The binder covers a surface of loops and short stretches of strand on TesB-like acyl-CoA thioesterase 5 from Pseudomonadota, where prolines and other nonpolar residues lie alongside arginines and glutamates.

The target sequence is: MTQSTVQPFYHRQGDRFVPTGRGVSPWDPNSQTGIALAGLAAHVLEGVPSLGPMHPARTTIDILGAVPMAPIDVSSRVIREGKRLQLAEIELVVDGVPRVRATAMRTRIEESPRLEHPLTRPFPTDIEKHTSPLGLWAEVCWCGDAPTKPGPGARWIRLNAQVAPEIPLSPYAMACIIADYGTATGRLLPREEWTMANTEITLHLTRFPRGDWLLIDSASESSGNGIGIVQSRLGDRDGMFGIAQQTLFLQRRKQD

The starting design, a 64-residue minibinder with two helices joined by a loop, is: MTEDEKYELESLKEQLEFYKEKLEEVEEMMESGNPNADPDFLEWFAKHLRKMIKEVEKKIKKFE

Co-folded model of the target and the binder:
């Protein structure tokens, strides 16, 4: 088997980001993939200046609607500036319509006691023997056998993508992207009967991930009102580094 | 052909190549029987990729 060359989600054209064929949704050829949008949002957020070294402790990415396969204009602003706390906001805009809005609550970096956060699942010793494709831009290794039914689950994911030719995925972008996989990792309902549309991703990080294999360990909940939530734990080979949540619209599929 | 149309056609060709390549990988994985692979996901993904290939091929034909 010949491995594909990694290709970027976008090409830059001045200040705009033009989606490539790798940036297309696996669900809809007319829309950009949430994976690419999360990576781009993270990149744009990282570019917002701050008064000193800061860590993006909380990130929220709101998916305001389907994003057409068209060039993206980006904008950013500092909602609240400060030496201890900064709230930054960015928008991804297509043809004048905001399609993604993201915020980062960035906090001052200071020394504090280091605590241990052991993995919720082990890293497989023979991981390269047990990988499988995960969509268009990643490989996966499930913790245990791959699930055949809805329920909690955990898997290691290695991303094989870049934001743009000169913009590899930063650790922050990797965390934002991996958080999007919670919906399918801890799947709430049978995919044949229900759509489970992700409306937002919120994540909290105590640090950036290290390495290329990241763990997501997820479970979902619902109270029968068409709304689902996903809770995920995020890890790398050194331990757990964050948590993520997603809000789902639950909709029964119509028969063909 | 306008510059926007050239971009669209090239993007569609990239999508088509990528989908075909990924379909080949998925079909090889389905034959291997890897217990860490979700067989229902692989079947769905292969079907999905075939659908996407057809849709992209239709779009490319509009430029011919």
């Amino acid at each position: 088997m010949t491995q594909s060359t990694v290709q970027p989600f976008y090409h830059r054209q001045g200040d705009r980001f033009v989606p490539t064929g790798r940036g297309v949704s696996p669900w809809d050829p007319n829309s950009q993939t949430g994976i690419a949008l999360a990576g781009l949002a993270a990149h744009v957020l990282e570019g917002v200046p701050s008064l000193g070294p800061m860590h993006p402790a909380r990130t929220t990415i709101d998916i305001l609607g389907a994003v057409p396969m068209a060039p993206i204009d980006v904008s950013s602003r500092v909602i609240r500036e400060g030496k201890r706390l900064q709230l930054a906001e960015i928008e991804l805009v297509v043809d004048g319509v905001p399609r993604v809005r993201a915020t980062a609550m960035r906090t001052r970096i200071e020394e504090s006691p280091r605590l241990e956060h052991p993995l919720t699942r082990p890293f497989p010793t023979d991981i390269e023997k047990h990988t499988s494709p995960l969509g268009l831009w990643a490989e996966v290794c499930w913790c245990g056998d791959a699930p055949t039914k809805p329920g909690p689950g955990a898997r290691w994911i290695r991303l094989n993508a870049q934001v743009a030719p000169e913009i590899p995925l930063s650790p922050y972008a990797m965390a934002c992207i991996i958080a999007d996989y919670g919906t399918a990792t801890g799947r709430l309902l049978p995919r044949e009967e229900w759509t489970m549309a992700n409306t937002e991703i919120t994540l909290h990080l105590t640090r950036f991930p290290r390495g290329d294999w990241l763990l997501i360990d997820s479970a979902s909940e619902s109270s029968g009102n068409g709304i689902g939530i996903v809770q995920s734990r995020l890890g790398d080979r050194d331990g757990m580094f964050g948590i993520a949540q997603q809000t789902l619209f639950l909709q029964r599929r119509k028969q063909d | 052909m306008t510059e926007d149309e050239k971009y669209e056609l090239e993007s569609l060709k990239e999508q088509l190549e990528f989908y075909k390549e990924k379909l080949e990988e998925v079909e090889e994985m389905m034959e291997s029987g890897n217990p860490n692979a979700d067989p229902d996901f692989l079947e769905w993904f292969a079907k999905h990729l075939r659908k996407m290939i057809k849709e992209v091929e239709k779009k490319i034909k509009k430029f011919e």

Every statement about binding here comes from a prediction, with structures and outcomes alike computed rather than measured. Each candidate is built from and compared with the best design so far, called the parent sequence. Substitutions are always in the binder.

The first candidate has serine in place of Glu25 on the first helix and tyrosine in place of Leu49 on the second. Predicted affinity holds level, so the starting design remains the parent sequence. Position 25 has no steady partner either way, and position 49 goes from grazing target Leu136 to grazing target Pro26 as the binder shifts.

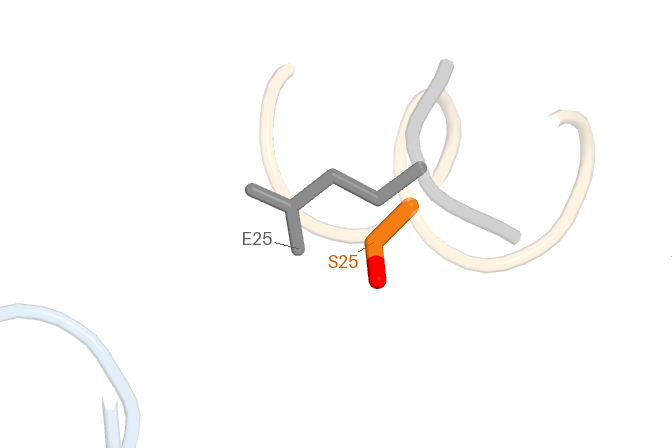
Serine in place of Glu25, with the old binder overlaid on the new pose, the old side chain gray and the new one orange; target residues, blue in close-ups, are too distant to appear. Each close-up shows one of several predicted models, with close polar atoms joined by dashes; only those that persist from model to model count as bonds in the text.

With lysine in place of Asp40, early in the second helix, predicted affinity rises. The aspartate only brushes target Arg191, whereas the lysine forms a salt bridge with target Glu193, and binder Trp44 gains contact with target Arg253. A positive charge probably suits this acidic stretch of loop better than a negative one. Lys40 is carried forward.

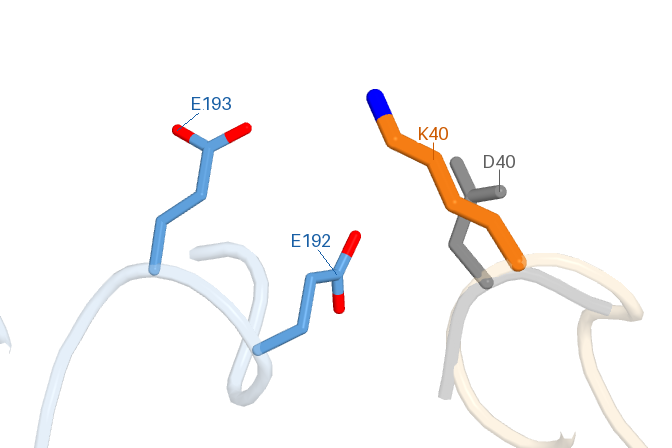
Lysine in place of Asp40, overlaid beside target Glu192 and Glu193.

Asparagine in place of Lys40, together with isoleucine in place of Trp44, makes predicted affinity fall steeply. The bridge to target Glu193 disappears and the binder shifts. Isoleucine still meets target Trp27 and picks up Arg191, but lacks the tryptophan's reach to target Glu192 and Arg253. Losing the charge, the broad ring or both could be responsible, and neither substitution is kept.

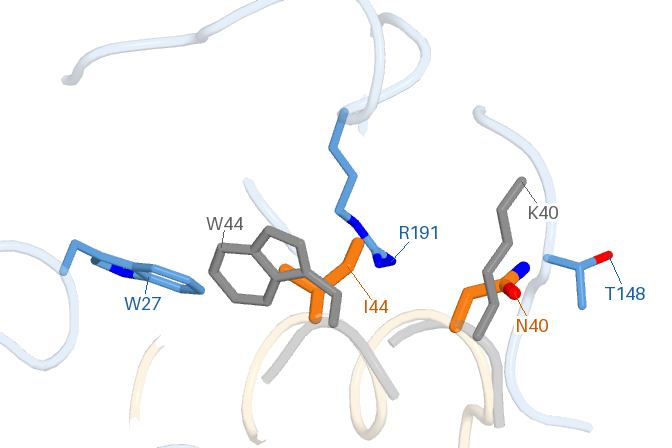
Isoleucine in place of Trp44 and asparagine in place of Lys40, overlaid near target Trp27, Thr148 and Arg191.

The next candidate puts glutamate in place of Ala37 in the loop and phenylalanine in place of Met52 on the second helix, and predicted affinity rises. Where alanine hardly reaches target Ala146, glutamate pairs with target Arg191. Methionine lies along target Pro26 through Pro29, while phenylalanine rests on just Trp27 and Pro29, rings that are natural partners for an aromatic side chain. The two effects cannot be separated, and both substitutions enter the parent sequence.

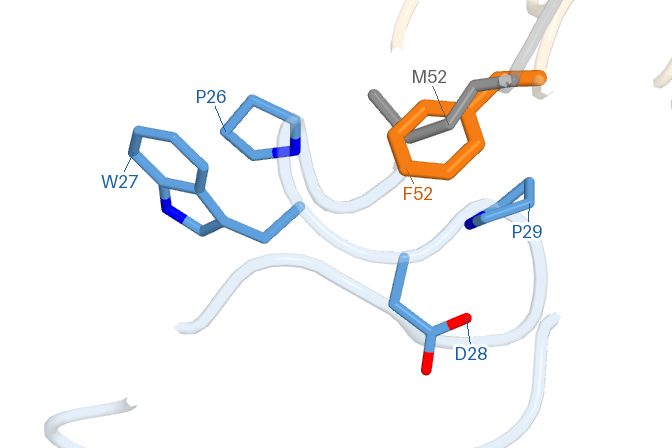
Phenylalanine in place of Met52, with target Pro26, Trp27, Asp28 and Pro29.

Methionine in place of Ser11 on the first helix, with serine in place of Asp38 in the loop, brings a rise in predicted affinity. Position 11 trades a hydrogen bond to the backbone of target Pro19 for packing against target Thr20 and Met69. Position 38 no longer holds a negative charge near target Glu192. Added nonpolar contact and relieved repulsion are both plausible causes, and the pair is kept.

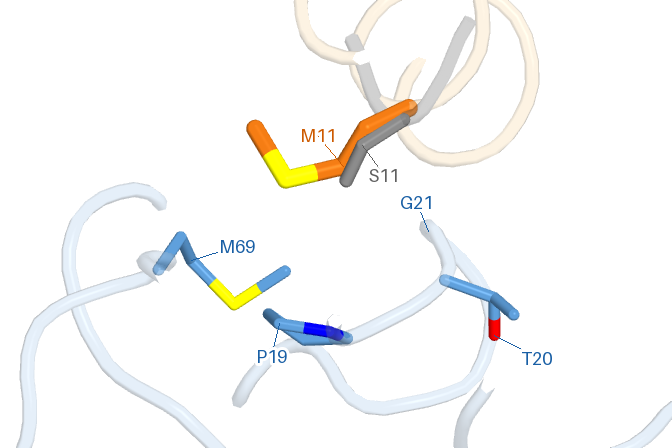
Methionine in place of Ser11, with target Pro19, Thr20, Gly21 and Met69.

When the second helix takes proline in place of Phe41 and histidine in place of Glu55, predicted affinity falls sharply. In the parent sequence, Phe41 lies against target Trp27 and Arg191, and Glu55 hydrogen-bonds to target Asn30. The candidate cannot be placed reliably on the target, so its contacts are unknown. Proline removes an aromatic ring and may distort the helix, though its effect is not isolated. Both substitutions are dropped.

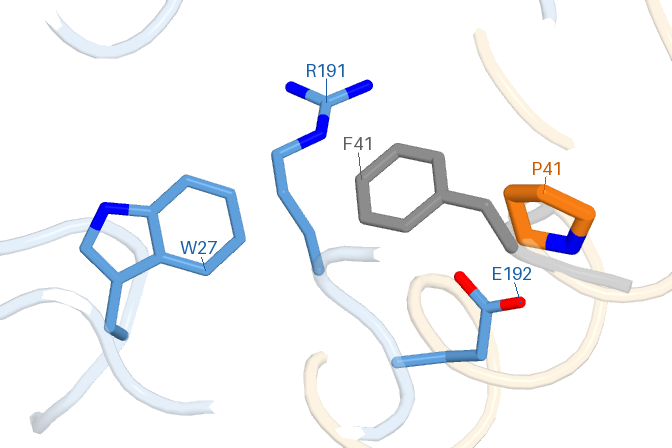
Proline in place of Phe41, laid onto the earlier pose with target Trp27, Arg191 and Glu192.

Arginine in place of Lys40 and valine in place of Glu55 leave predicted affinity about the same. Arginine stays against target Glu192 without bridging to Glu193, and valine gives up the hydrogen bond to target Asn30. Positive charge at position 40 may matter more than a particular pairing, although a new bridge from binder Lys47 to target Asp256 could be compensating. The parent sequence stands.

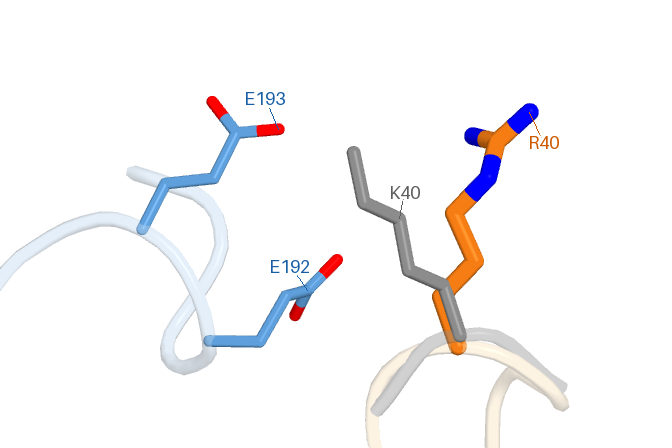
Arginine in place of Lys40, with target Glu192 and Glu193.

With tryptophan in place of Glu37 and methionine in place of Leu49, predicted affinity hardly moves. Salt bridges to target Arg187 and Arg191 give way to a hydrogen bond with target Ser132 and packing against target Leu134 and Pro147, perhaps an even exchange. Position 49 still only skims target Pro26. Neither substitution is adopted.

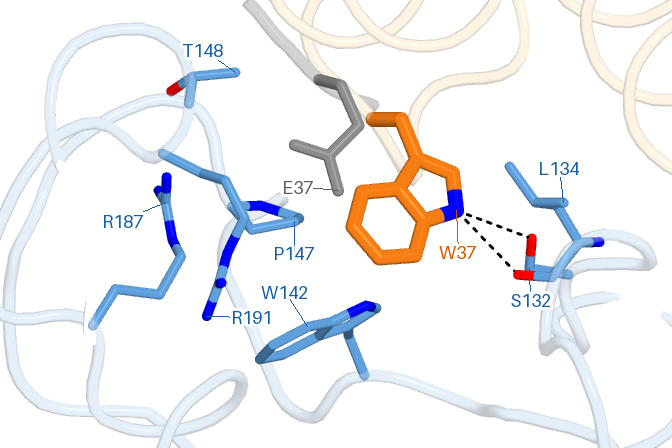
Tryptophan in place of Glu37, with target residues including Ser132, Leu134, Pro147, Arg187 and Arg191.

Lysine in place of Phe41, paired with serine in place of Glu55, produces a large fall in predicted affinity and is discarded. Position 41 loses target Trp27 and Arg191, position 55 loses target Asn30, and binder Glu37 loses its salt bridges. Since valine is tolerated at position 55 in an earlier candidate, the likelier cause is replacing a ring with a positive charge near the target's arginines.

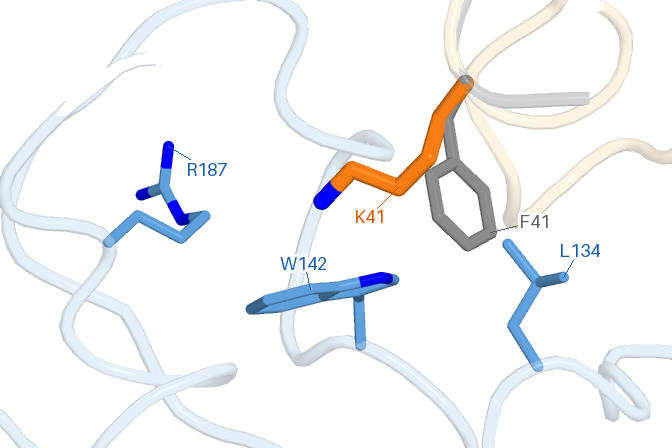
Lysine in place of Phe41, overlaid near target Leu134, Trp142 and Arg187.

Phenylalanine in place of Tyr7, on the first helix, makes little difference to predicted affinity and is not kept. The ring still leans on target Val18, but without the hydroxyl there is no hydrogen bond to the backbone of target Pro19. That bond appears dispensable.

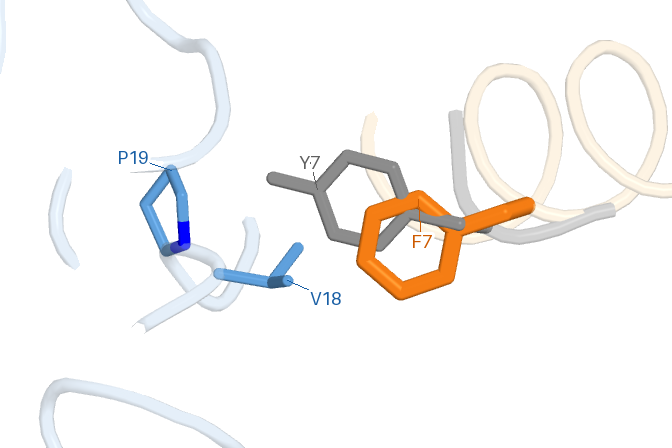
Phenylalanine in place of Tyr7, with target Val18 and Pro19.

For the candidate with methionine in place of Gln15 on the first helix and threonine in place of Asn36 in the loop, predicted affinity rises. Methionine retains target Gly21 and Val24 and extends to target Pro29 and Met69, while position 36 stays against target Ala146. Elsewhere, binder His48 gains a hydrogen bond to target Asp256. Better filling of a nonpolar patch is a reasonable explanation, but neither substitution is tested alone. Both join the parent sequence.

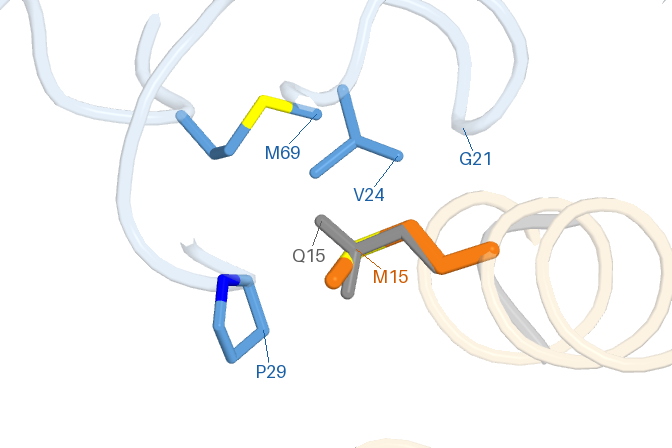
Methionine in place of Gln15, with target Gly21, Val24, Pro29 and Met69.

Proline in place of Glu3 leaves predicted affinity essentially unchanged. Neither residue makes lasting contact with the target, and proline is often tolerated in the first turn of a helix. The parent sequence keeps its glutamate.

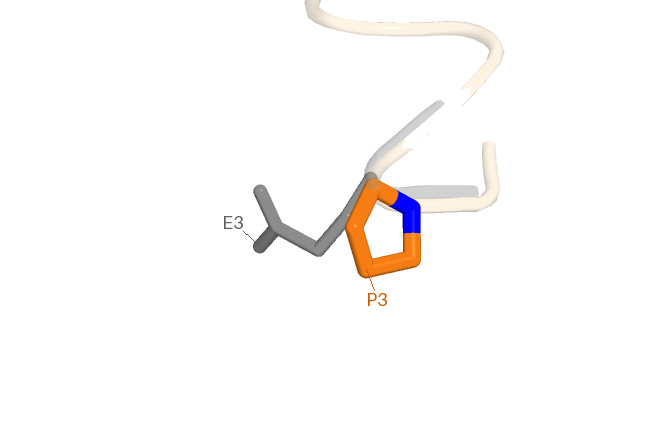
Proline in place of Glu3, with no target residue near enough to draw.

With glutamine in place of both Tyr7 and Glu64, predicted affinity stays level. Binder Gln7 still touches target Val18 and hydrogen-bonds to target Gln13 instead of Pro19, apparently a fair swap. Position 64, at the chain's end, has no stable partner in either form. Neither substitution is retained.

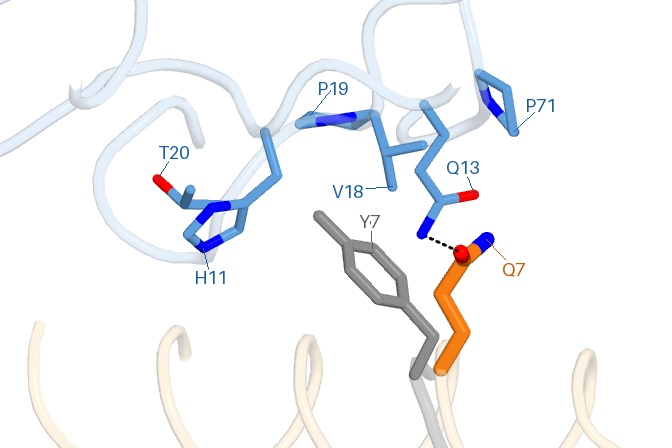
Glutamine in place of Tyr7, with target residues including Gln13, Val18 and Pro19.

Another candidate carries tryptophan in place of Glu14 and threonine in place of Tyr19, both on the first helix. Predicted affinity falls a long way, and the pair is set aside. Tryptophan meets target Pro8, Thr20 and Arg22 but forfeits the glutamate's hydrogen bond to the backbone of target Gly21. Tyrosine covers target Val24, Pro26 and Pro29 and bonds to the backbone of target Ser25, whereas the short threonine holds none of them. Either loss could account for the fall.

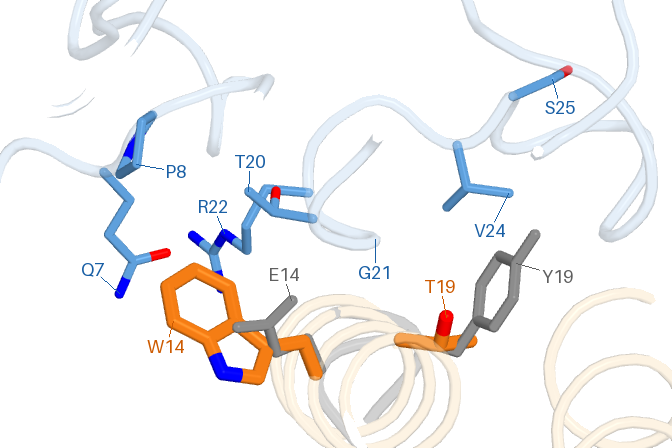
Tryptophan in place of Glu14 and threonine in place of Tyr19, overlaid near target Pro8, Thr20, Gly21, Arg22, Val24 and Ser25.

On its own, glutamine in place of Tyr7 gives about the same predicted affinity as the parent sequence, which stays as it is. Contact with target Val18 and the bond to target Gln13 recur, suggesting that this position does not need a ring.

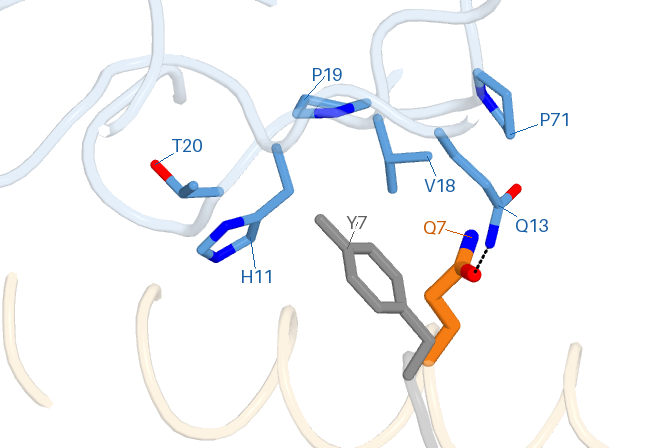
Glutamine in place of Tyr7, near target His11, Gln13, Val18 and Pro19.

Glutamine in place of Lys20 on the first helix and arginine in place of Lys59 on the second have no clear effect on predicted affinity. Position 20 does not engage the target before or after. Arginine only grazes target Pro29 and Asn30, so the lysine's hydrogen bond to Asn30 seems to add little. Neither is carried forward.

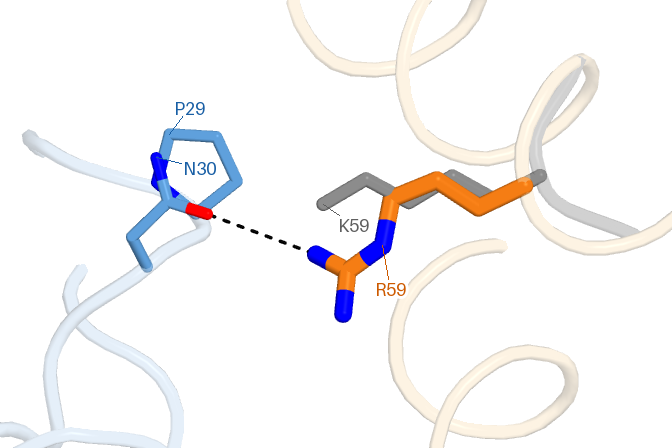
Arginine in place of Lys59, with target Pro29 and Asn30.

Combining glutamine in place of Tyr7 with alanine in place of Glu24 keeps predicted affinity steady. Glutamine again meets target Gln13 and Val18, and position 24, on the first helix, has no consistent contact as either residue. The parent sequence is unchanged.

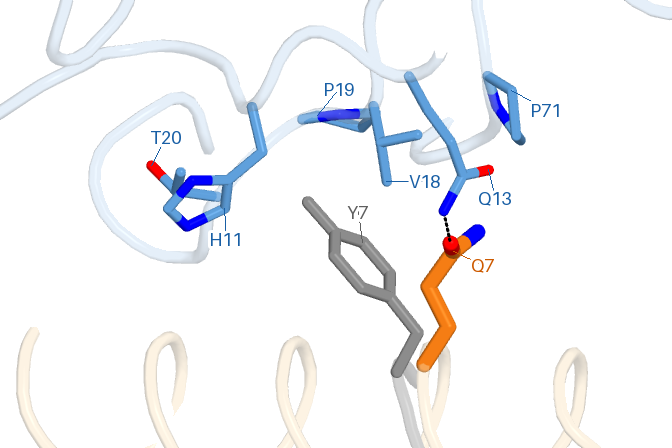
Glutamine in place of Tyr7, beside target Gln13, Val18, Pro19 and Pro71.

The best design overall carries Met11, Met15, Thr36, Glu37, Ser38, Lys40 and Phe52. Its predicted affinity is far above that of the starting design, and its interface is modelled with confidence.

Its sequence is: MTEDEKYELEMLKEMLEFYKEKLEEVEEMMESGNPTESPKFLEWFAKHLRKFIKEVEKKIKKFE

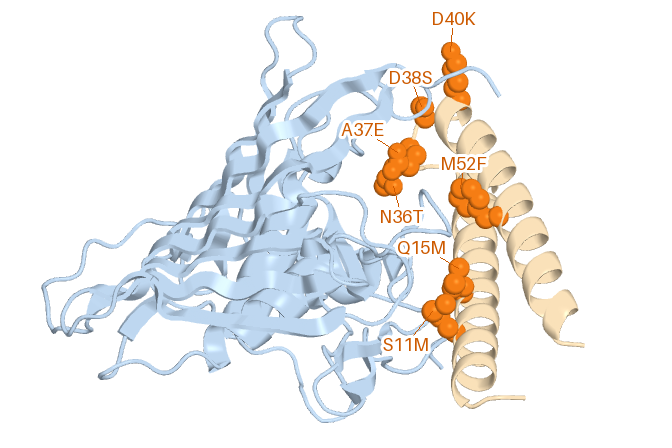
The whole final complex, with the target pale blue, the binder pale orange and side chains that differ from the start as orange spheres.

The predictions favor a binder that surrounds the target loop from Val24 to Pro29 with large nonpolar side chains. On the first helix, Phe18 and Tyr19 cover target Val24 and Pro26, methionines at 11 and 15 reach target Met69, and Glu14 bonds to the backbone of target Gly21. On the second, the aromatic rings of Phe41, Trp44, Phe45 and Phe52 gather around target Trp27. Around the binder's loop, the favored pattern is a positive residue at 40 and a neutral one at 38 near target Glu192 and Glu193, with glutamate at 37 facing target Arg187 and Arg191, though tryptophan there appears to serve about as well. Among the gains, only that of Lys40 is isolated.

Binder positions 3, 7, 20, 24, 25, 49, 59 and 64 accept the substitutions tried with little predicted effect. The changes to avoid are a negative charge beside the target's glutamates and the loss of the rings at binder positions 19, 41 and 44: every large predicted fall involves one of those rings, although always alongside a second substitution.